What makes a minibinder better against an RHS repeat domain from Brevibacillus?

Target, RHS repeat domain-containing protein (the sequence may be one domain of it): MESAQGPVTSSGEPYYSNLSYEYNDQYLLRKETEIHSFPVNLSGYKSQITERTYEYTNAQLYSITENFGGKTRTQTFPAYDSYGVQPTQISLTGIELESGKTDVLNFSLEIDNQGQVKSQTYPNGSKVTYEYDTLGRVLTESFRHQGATRCECQSKC
Starting binder, a 90-residue minibinder: GINMTKEELIEELEYQIKHNQYASEETKEAFRIAIEVIKGVDIEAMEAIKPYLEHFAKREKKDLNHIASRAAKVIVEALEELIEKEKAKQ

Predicted complex (target, then binder):
Amino acid sequence: MESAQGPVTSSGEPYYSNLSYEYNDQYLLRKETEIHSFPVNLSGYKSQITERTYEYTNAQLYSITENFGGKTRTQTFPAYDSYGVQPTQISLTGIELESGKTDVLNFSLEIDNQGQVKSQTYPNGSKVTYEYDTLGRVLTESFRHQGATRCECQSKC
Amino acid sequence: GINMTKEELIEELEYQIKHNQYASEETKEAFRIAIEVIKGVDIEAMEAIKPYLEHFAKREKKDLNHIASRAAKVIVEALEELIEKEKAKQ
């Protein structure tokens, strides 16, 4: 049975996306392949493909590598809470600075006594904080930007 | 509303591509595509890329990249307003 939404061939019709998954022998997610196809003018369209590869150590997620057009960015989880369930640090590698050097961006997470993310602190000092109801649903999400440039999109949103 | 002109939205997209180190390369490419579509002022193409941009706002948030997610979300809102303004001219 074929989908009615094959690749867009002309005239800007329609947006199409596909997400497929592969699992390892332990039934843990190993790979995602994500395809988006959409029109960009009256006679043309683009298809974009991203692959994400998941790596585990002792069934605990160790890294996610995103490959897009041959460029990669890797997210690693160098620290977990005492139960090994929630990451408390996240490292992004493959970040190219304006200087041309590659860097590692480290994030830290504060976990509450129920294992929920209470806050996340970014390398530039920005911070997201969360409040939860008794059912674990997010009640508030507060973002506090700390960057060199104030832009309406970053600060007033 | 966000109240961005077409030119201001393009400038914001260019800023996010150049300076937002937290955004994935896929997200940055989505922003580049958005610039090209906005420059063409093709309402149907702008409508078509909106769900693609919304995807990145959600995915970046799921990946705990809130700085990139917030940028994508505001860009989507600004694009929605631009689409409505361009429809009113027709």

What does the binding site look like? It is a broad, strand-rich surface where greasy and charged patches alternate. The target's Phe38, Phe68, Leu109, Tyr122 and Phe143 offer hydrophobic and aromatic contact, while its Glu34, Arg52, Lys71, Arg73 and Glu141 offer charge.

How does the starting binder sit on it? In the model, binder Tyr22, in a loop, packs among target Leu105, Phe107, Tyr122 and Pro123. On helix 2, Glu25 forms a salt bridge with target Lys71 and Ile33 packs on Phe38. On helix 3, Tyr52 packs on Tyr15, His36, Phe38 and Gln48. On helix 4, His66 and Ile67 cover Tyr122 and Phe143.

How are the variants judged? Every structure here is a computer model, and every binding outcome is computed from such models, not measured. Each variant is compared with the running best, which changes only when a variant is predicted to beat it.

What happens with L64Y, which swaps a leucine for a tyrosine in the loop before helix 4?
Prediction: this variant is predicted to bind better, and it becomes the running best. Leu64 packs on target Ile90, and its backbone hydrogen-bonds to Gln120 and Tyr122. Tyr64 keeps all of that and also packs on Leu109 and Gln120. The larger aromatic side chain probably helps by covering more of this mostly greasy patch.

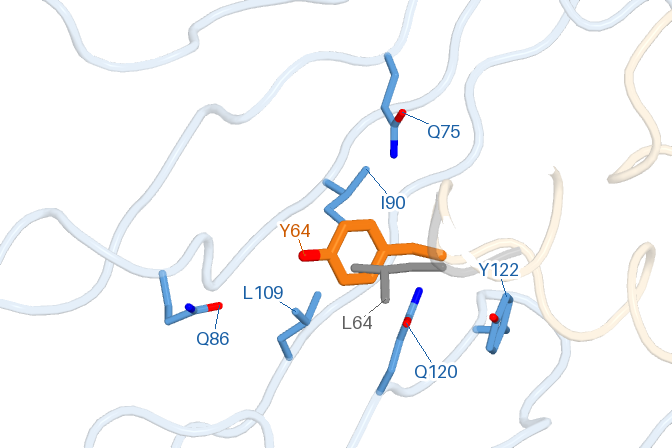
Close-up of L64Y, with the old side chain in gray, the new one in orange and target residues, including Ile90, Leu109, Gln120 and Tyr122, in blue. Here and below, any dashes link polar atoms that lie close in one sampled model; the text goes by what most predictions agree on, which may be fewer bonds.

What does E12D/F56H do, with one mutation on helix 1 and the other on helix 3?
Prediction: the pair is predicted to bind worse, so the running best stays. Glu12 forms a salt bridge with target Arg150; the shorter Asp12 loses it and packs on Lys156 instead. Residue 56 has no steady target contact as either Phe or His. The lost salt bridge may contribute, but the two mutations were made together and their effects can't be separated.

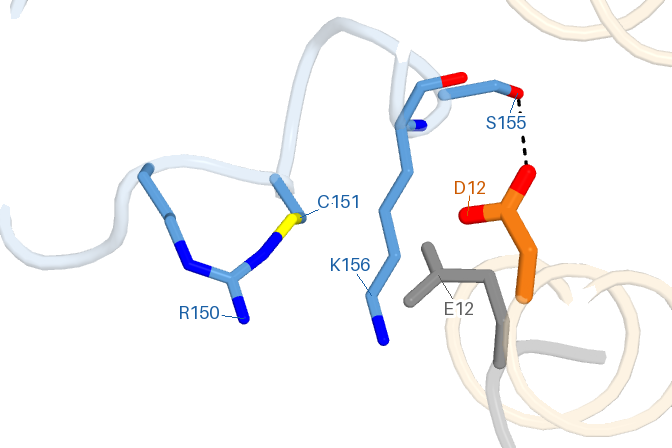
Close-up of E12D beside target Arg150, Cys151, Ser155 and Lys156.

What if the charge is reversed on helix 1 with K18E?
Prediction: the mutation is predicted to be neutral, and the running best is kept. Lys18 forms a salt bridge with target Glu98, and Glu18 has no steady contact in its place. Losing an attraction between opposite charges would normally be expected to cost something, so this pairing probably adds little to the modelled binding.

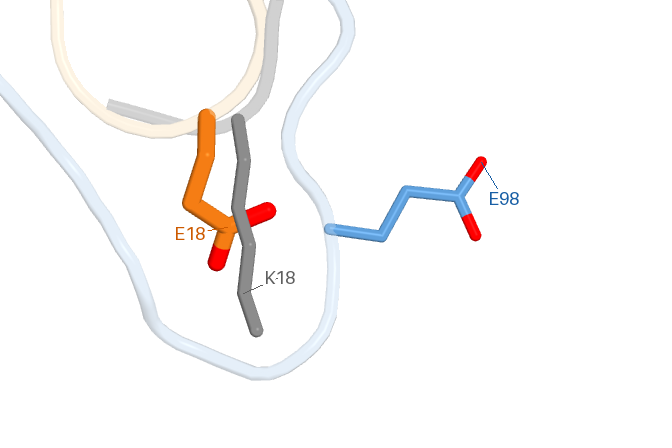
Close-up of K18E near target Glu98.

Does M4T, near the start of the binder chain, matter?
Prediction: it makes almost no difference by the model, and the running best is unchanged. Neither Met4 nor Thr4 has a steady contact with the target. Elsewhere, Glu25 no longer packs on target Phe68, and the backbone of Tyr64 loses its hydrogen bond to Tyr122. The contacts don't show why these losses leave the prediction level.

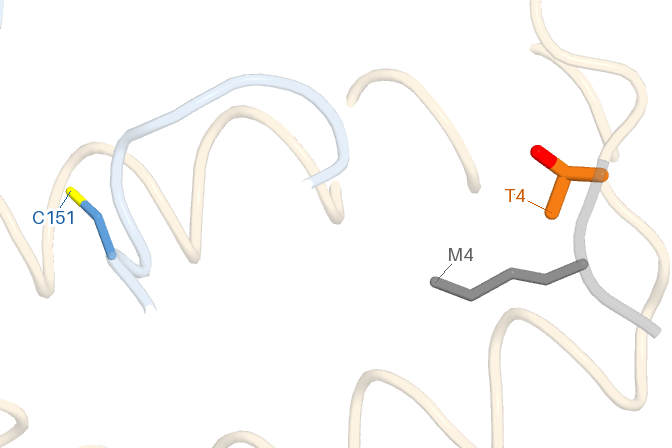
Close-up of M4T, with target Cys151 drawn.

Can a large aromatic replace an acid on helix 2, as in E29W?
Prediction: the variant is computed to be about as favorable as the running best, which therefore stays. Glu29 packs only on target Phe68, whereas Trp29 also reaches His36, Lys46, Ser47 and Gln48. The binder shifts on the target, however, and Lys18 and Gln21 lose their packing on Glu98 and Leu97. The new contact may be offset by what the shift gives up.

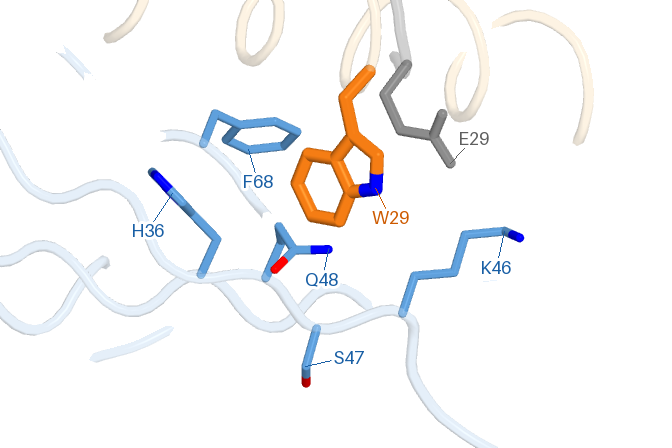
Close-up of E29W among target His36, Lys46, Ser47, Gln48 and Phe68.

What about another charge reversal, K85E, far along helix 4?
Prediction: the mutation is predicted to be neutral, and the running best carries on. Residue 85 has no steady target contact as lysine or as glutamate, which fits a position outside the interface. The only other change is that Lys18 stops packing on target Glu98.

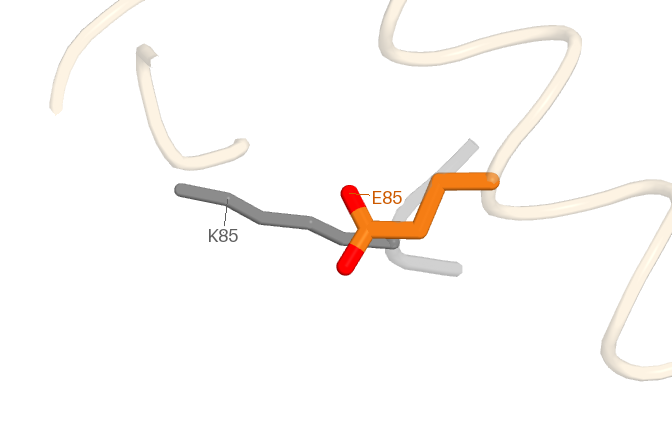
Close-up of K85E, where no target residue is close enough to be drawn.

What follows from Y64T/A71K, which changes the loop tyrosine and an alanine on helix 4?
Prediction: this variant is less likely to bind, by the model, and the running best is retained. Thr64 still packs on target Ile90 and keeps a backbone hydrogen bond to Gln120, but it loses the packing on Leu109 and Gln120 and the backbone bond to Tyr122. Lys71 makes only marginal contact with Glu152, and the binder shifts. Threonine's smaller side chain probably covers the patch less well, though A71K may share the blame.

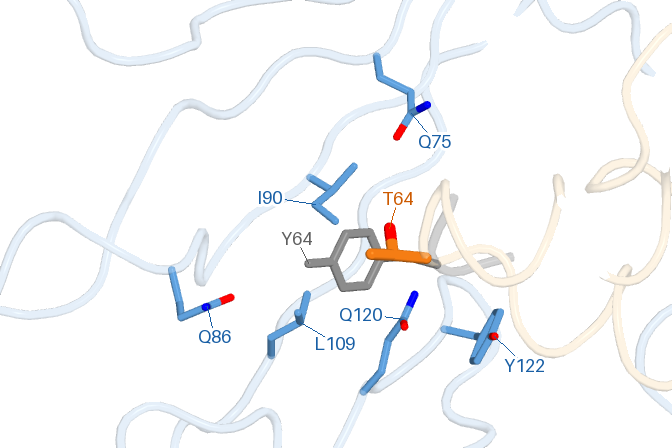
Close-up of Y64T, with target Ile90, Leu109, Gln120 and Tyr122 among the residues drawn.

How does E11M/H55E fare, with one mutation on helix 1 and one on helix 3?
Prediction: the pair is predicted to be strongly deleterious, and the running best stays. Glu11 has no steady contact, while His55 hydrogen-bonds to target Glu34 and His36 and packs on His36. The model settles on no reliable placement for the variant, so its new contacts can't be read. A negative charge next to Glu34 is a plausible cause, but E11M was changed as well.

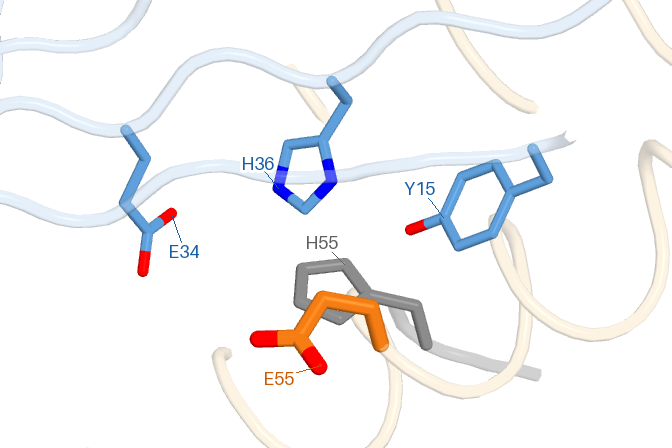
Close-up of H55E near target Tyr15, Glu34 and His36.

What does F56L do on helix 3, this time as a single mutation?
Prediction: it is computed to be favorable, and the variant becomes the running best. Neither Phe56 nor Leu56 has a steady contact with the target, and the only listed change is that Ile33 no longer packs on Gln48. The contacts don't explain the gain.

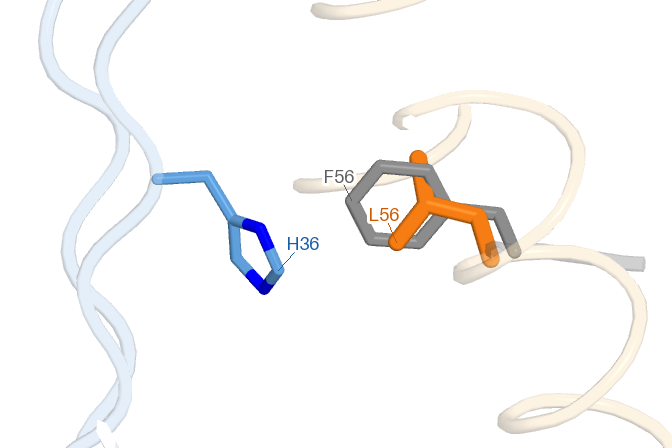
Close-up of F56L, with target His36 drawn.

What if Y52F/E60Q removes a hydroxyl and a charge from helix 3?
Prediction: the variant is expected to bind about as well as the running best, which is kept. Phe52 packs on the same four target residues as Tyr52: Tyr15, His36, Phe38 and Gln48. Gln60 loses the salt bridge that Glu60 makes with Arg73. The aromatic ring probably matters more than the hydroxyl at position 52, although a paired test could hide effects that cancel.

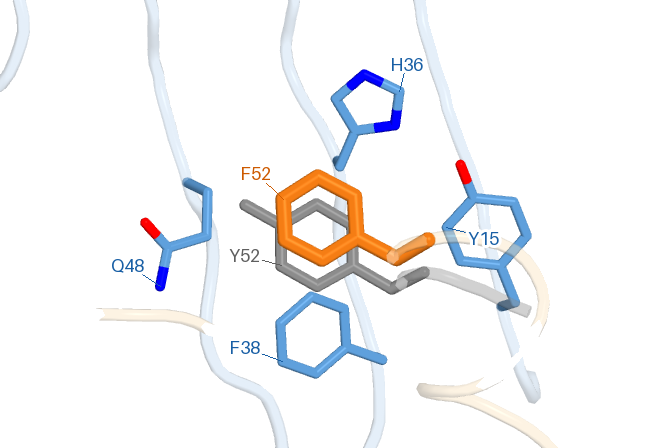
Close-up of Y52F against target Tyr15, His36, Phe38 and Gln48.

What does S24Q/R59E change, with one mutation in the loop before helix 2 and a charge reversal on helix 3?
Prediction: this variant is predicted to bind far worse, leaving the running best in place. Arg59 forms a salt bridge with target Glu32 and packs on Arg52. Glu59 forms one with Arg52 instead, but its negative charge now lies close to Glu34. Gln24, like Ser24, makes only marginal contact. Repulsion from Glu34 may be part of the cost, though the mutations aren't tested apart.

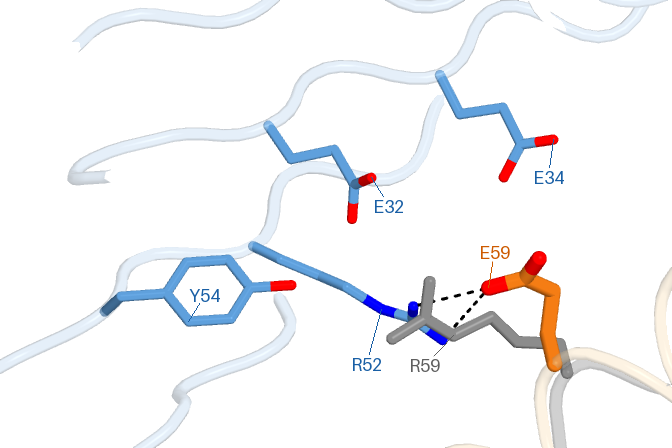
Close-up of R59E near target Glu32, Glu34, Arg52 and Tyr54.

What comes of A72I/K73R, two neighbors on helix 4?
Prediction: the pair is predicted to be beneficial, and it joins the running best. Residue 72 has no steady target contact before or after. Lys73 has none either, but Arg73 forms a salt bridge with target Glu141. Elsewhere, Arg59 now pairs with Glu34 instead of Glu32, and Asp63 gains a salt bridge with Arg52. The added charge pairing is a likely contributor, but the share of each mutation is unknown.

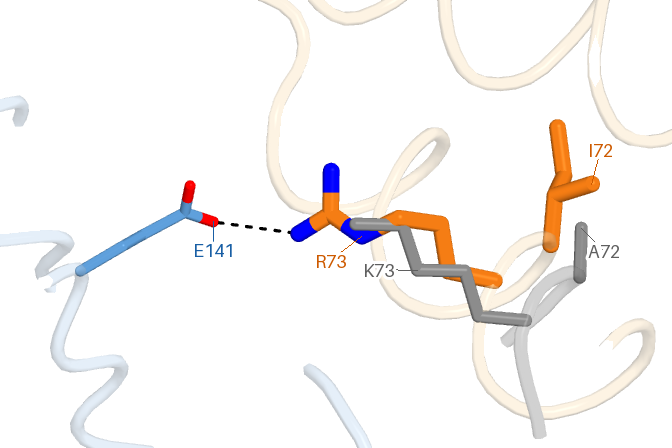
Close-up of K73R and A72I, with target Glu141 drawn.

How does A48G/R59S, which trims two side chains on helix 3, compare?
Prediction: it is computed to be far less favorable, and the running best stays. Ala48 packs on target Pro14 and Pro39, while Gly48 only grazes Tyr15 and Phe38. Arg59 forms a salt bridge with Glu34 and packs on it and on Arg52; Ser59 keeps only a hydrogen bond to Arg52. Losing the positive charge facing Glu34 probably hurts, but the glycine may hurt too.

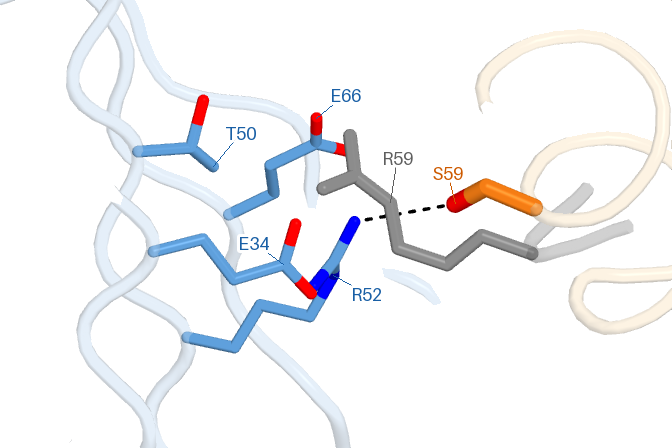
Close-up of R59S near target Glu34, Thr50, Arg52 and Glu66.

And in the other direction, what does A48M/R70L do on helices 3 and 4?
Prediction: the variant is predicted to be neutral, so the running best is unchanged. Met48 reaches much further than Ala48, packing on target Pro7, Val8, Thr9, Tyr15, Phe38 and Pro39. Leu70 packs on Phe143, just as Arg70 does. Meanwhile, Arg59 stops packing on Glu34. The wider greasy contact brings no predicted gain in this pairing.

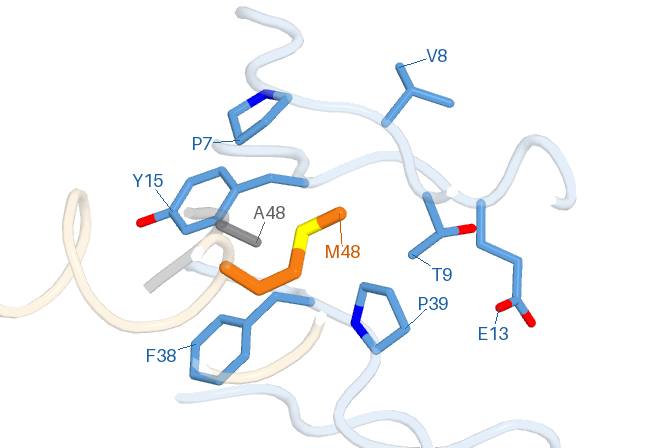
Close-up of A48M among target residues including Pro7, Val8, Tyr15, Phe38 and Pro39.

What does the small change S24T do in the loop before helix 2?
Prediction: it is predicted to bind about as well as the running best, which stays. Ser24 makes marginal contact with target Glu66 and Arg73, while Thr24 packs on Arg73. Glu25 gains packing on Phe68 but loses its salt bridge with Lys71, and Lys61 loses its salt bridge with Glu141. These gains and losses may roughly balance.

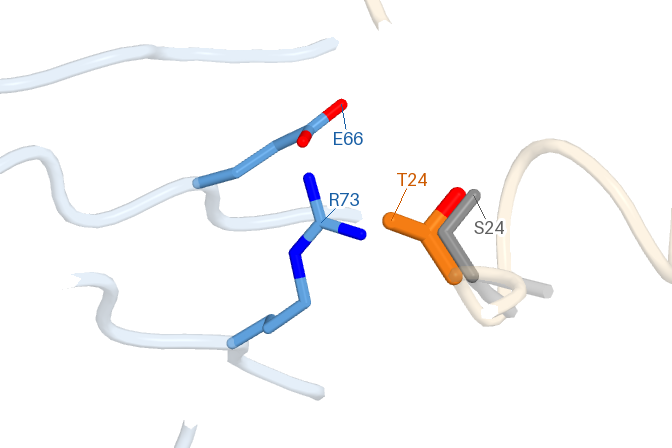
Close-up of S24T beside target Glu66 and Arg73.

Which design ends as the overall best? It is the starting binder with L64Y/F56L/A72I/K73R, and it is predicted to bind far better than the start, through a confidently modelled interface.
Final binder: GINMTKEELIEELEYQIKHNQYASEETKEAFRIAIEVIKGVDIEAMEAIKPYLEHLAKREKKDYNHIASRAIRVIVEALEELIEKEKAKQ

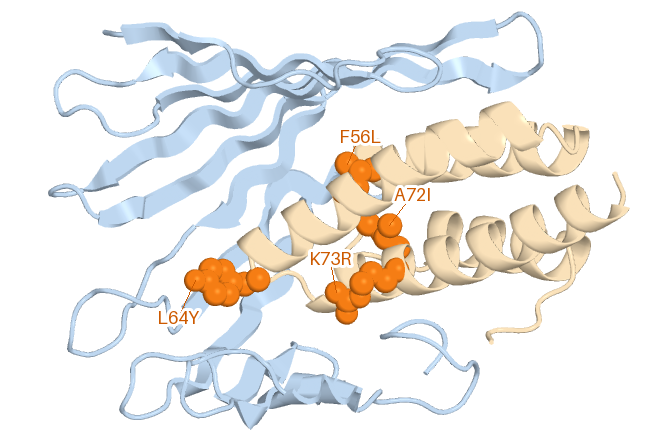
The whole final complex, with the target in pale blue, the binder in pale orange and the side chains that differ from the start as orange spheres.

What does this target want from a binder? The predictions favor a large aromatic at position 64, against target Ile90 and Leu109: tyrosine beats leucine there, and threonine does worse, though alongside A71K. They also favor an aromatic at 52, where tyrosine and phenylalanine make the same contacts.

Where does charge matter? Position 59 appears to want a positive side chain facing target Glu34, since both glutamate and serine come with large predicted losses, each time beside a second mutation. Arginine at 73 suits Glu141, although its benefit can't be separated from that of A72I. Histidine at 55 is best kept, as the glutamate variant lost its reliable placement, with E11M also present.

What is best avoided, and what is free to vary? The predictions advise against placing negative charge near Glu34, and against trimming positions 48 and 59 together. Extra bulk isn't a reliable route to improvement: tryptophan at 29 and methionine at 48, the latter paired with R70L, add contacts without a predicted gain. Positions 4, 18 and 85 tolerate the single changes tried, as does 24 with threonine. Position 56 favors leucine over phenylalanine despite having no steady target contact, a reminder that contacts alone don't account for every prediction.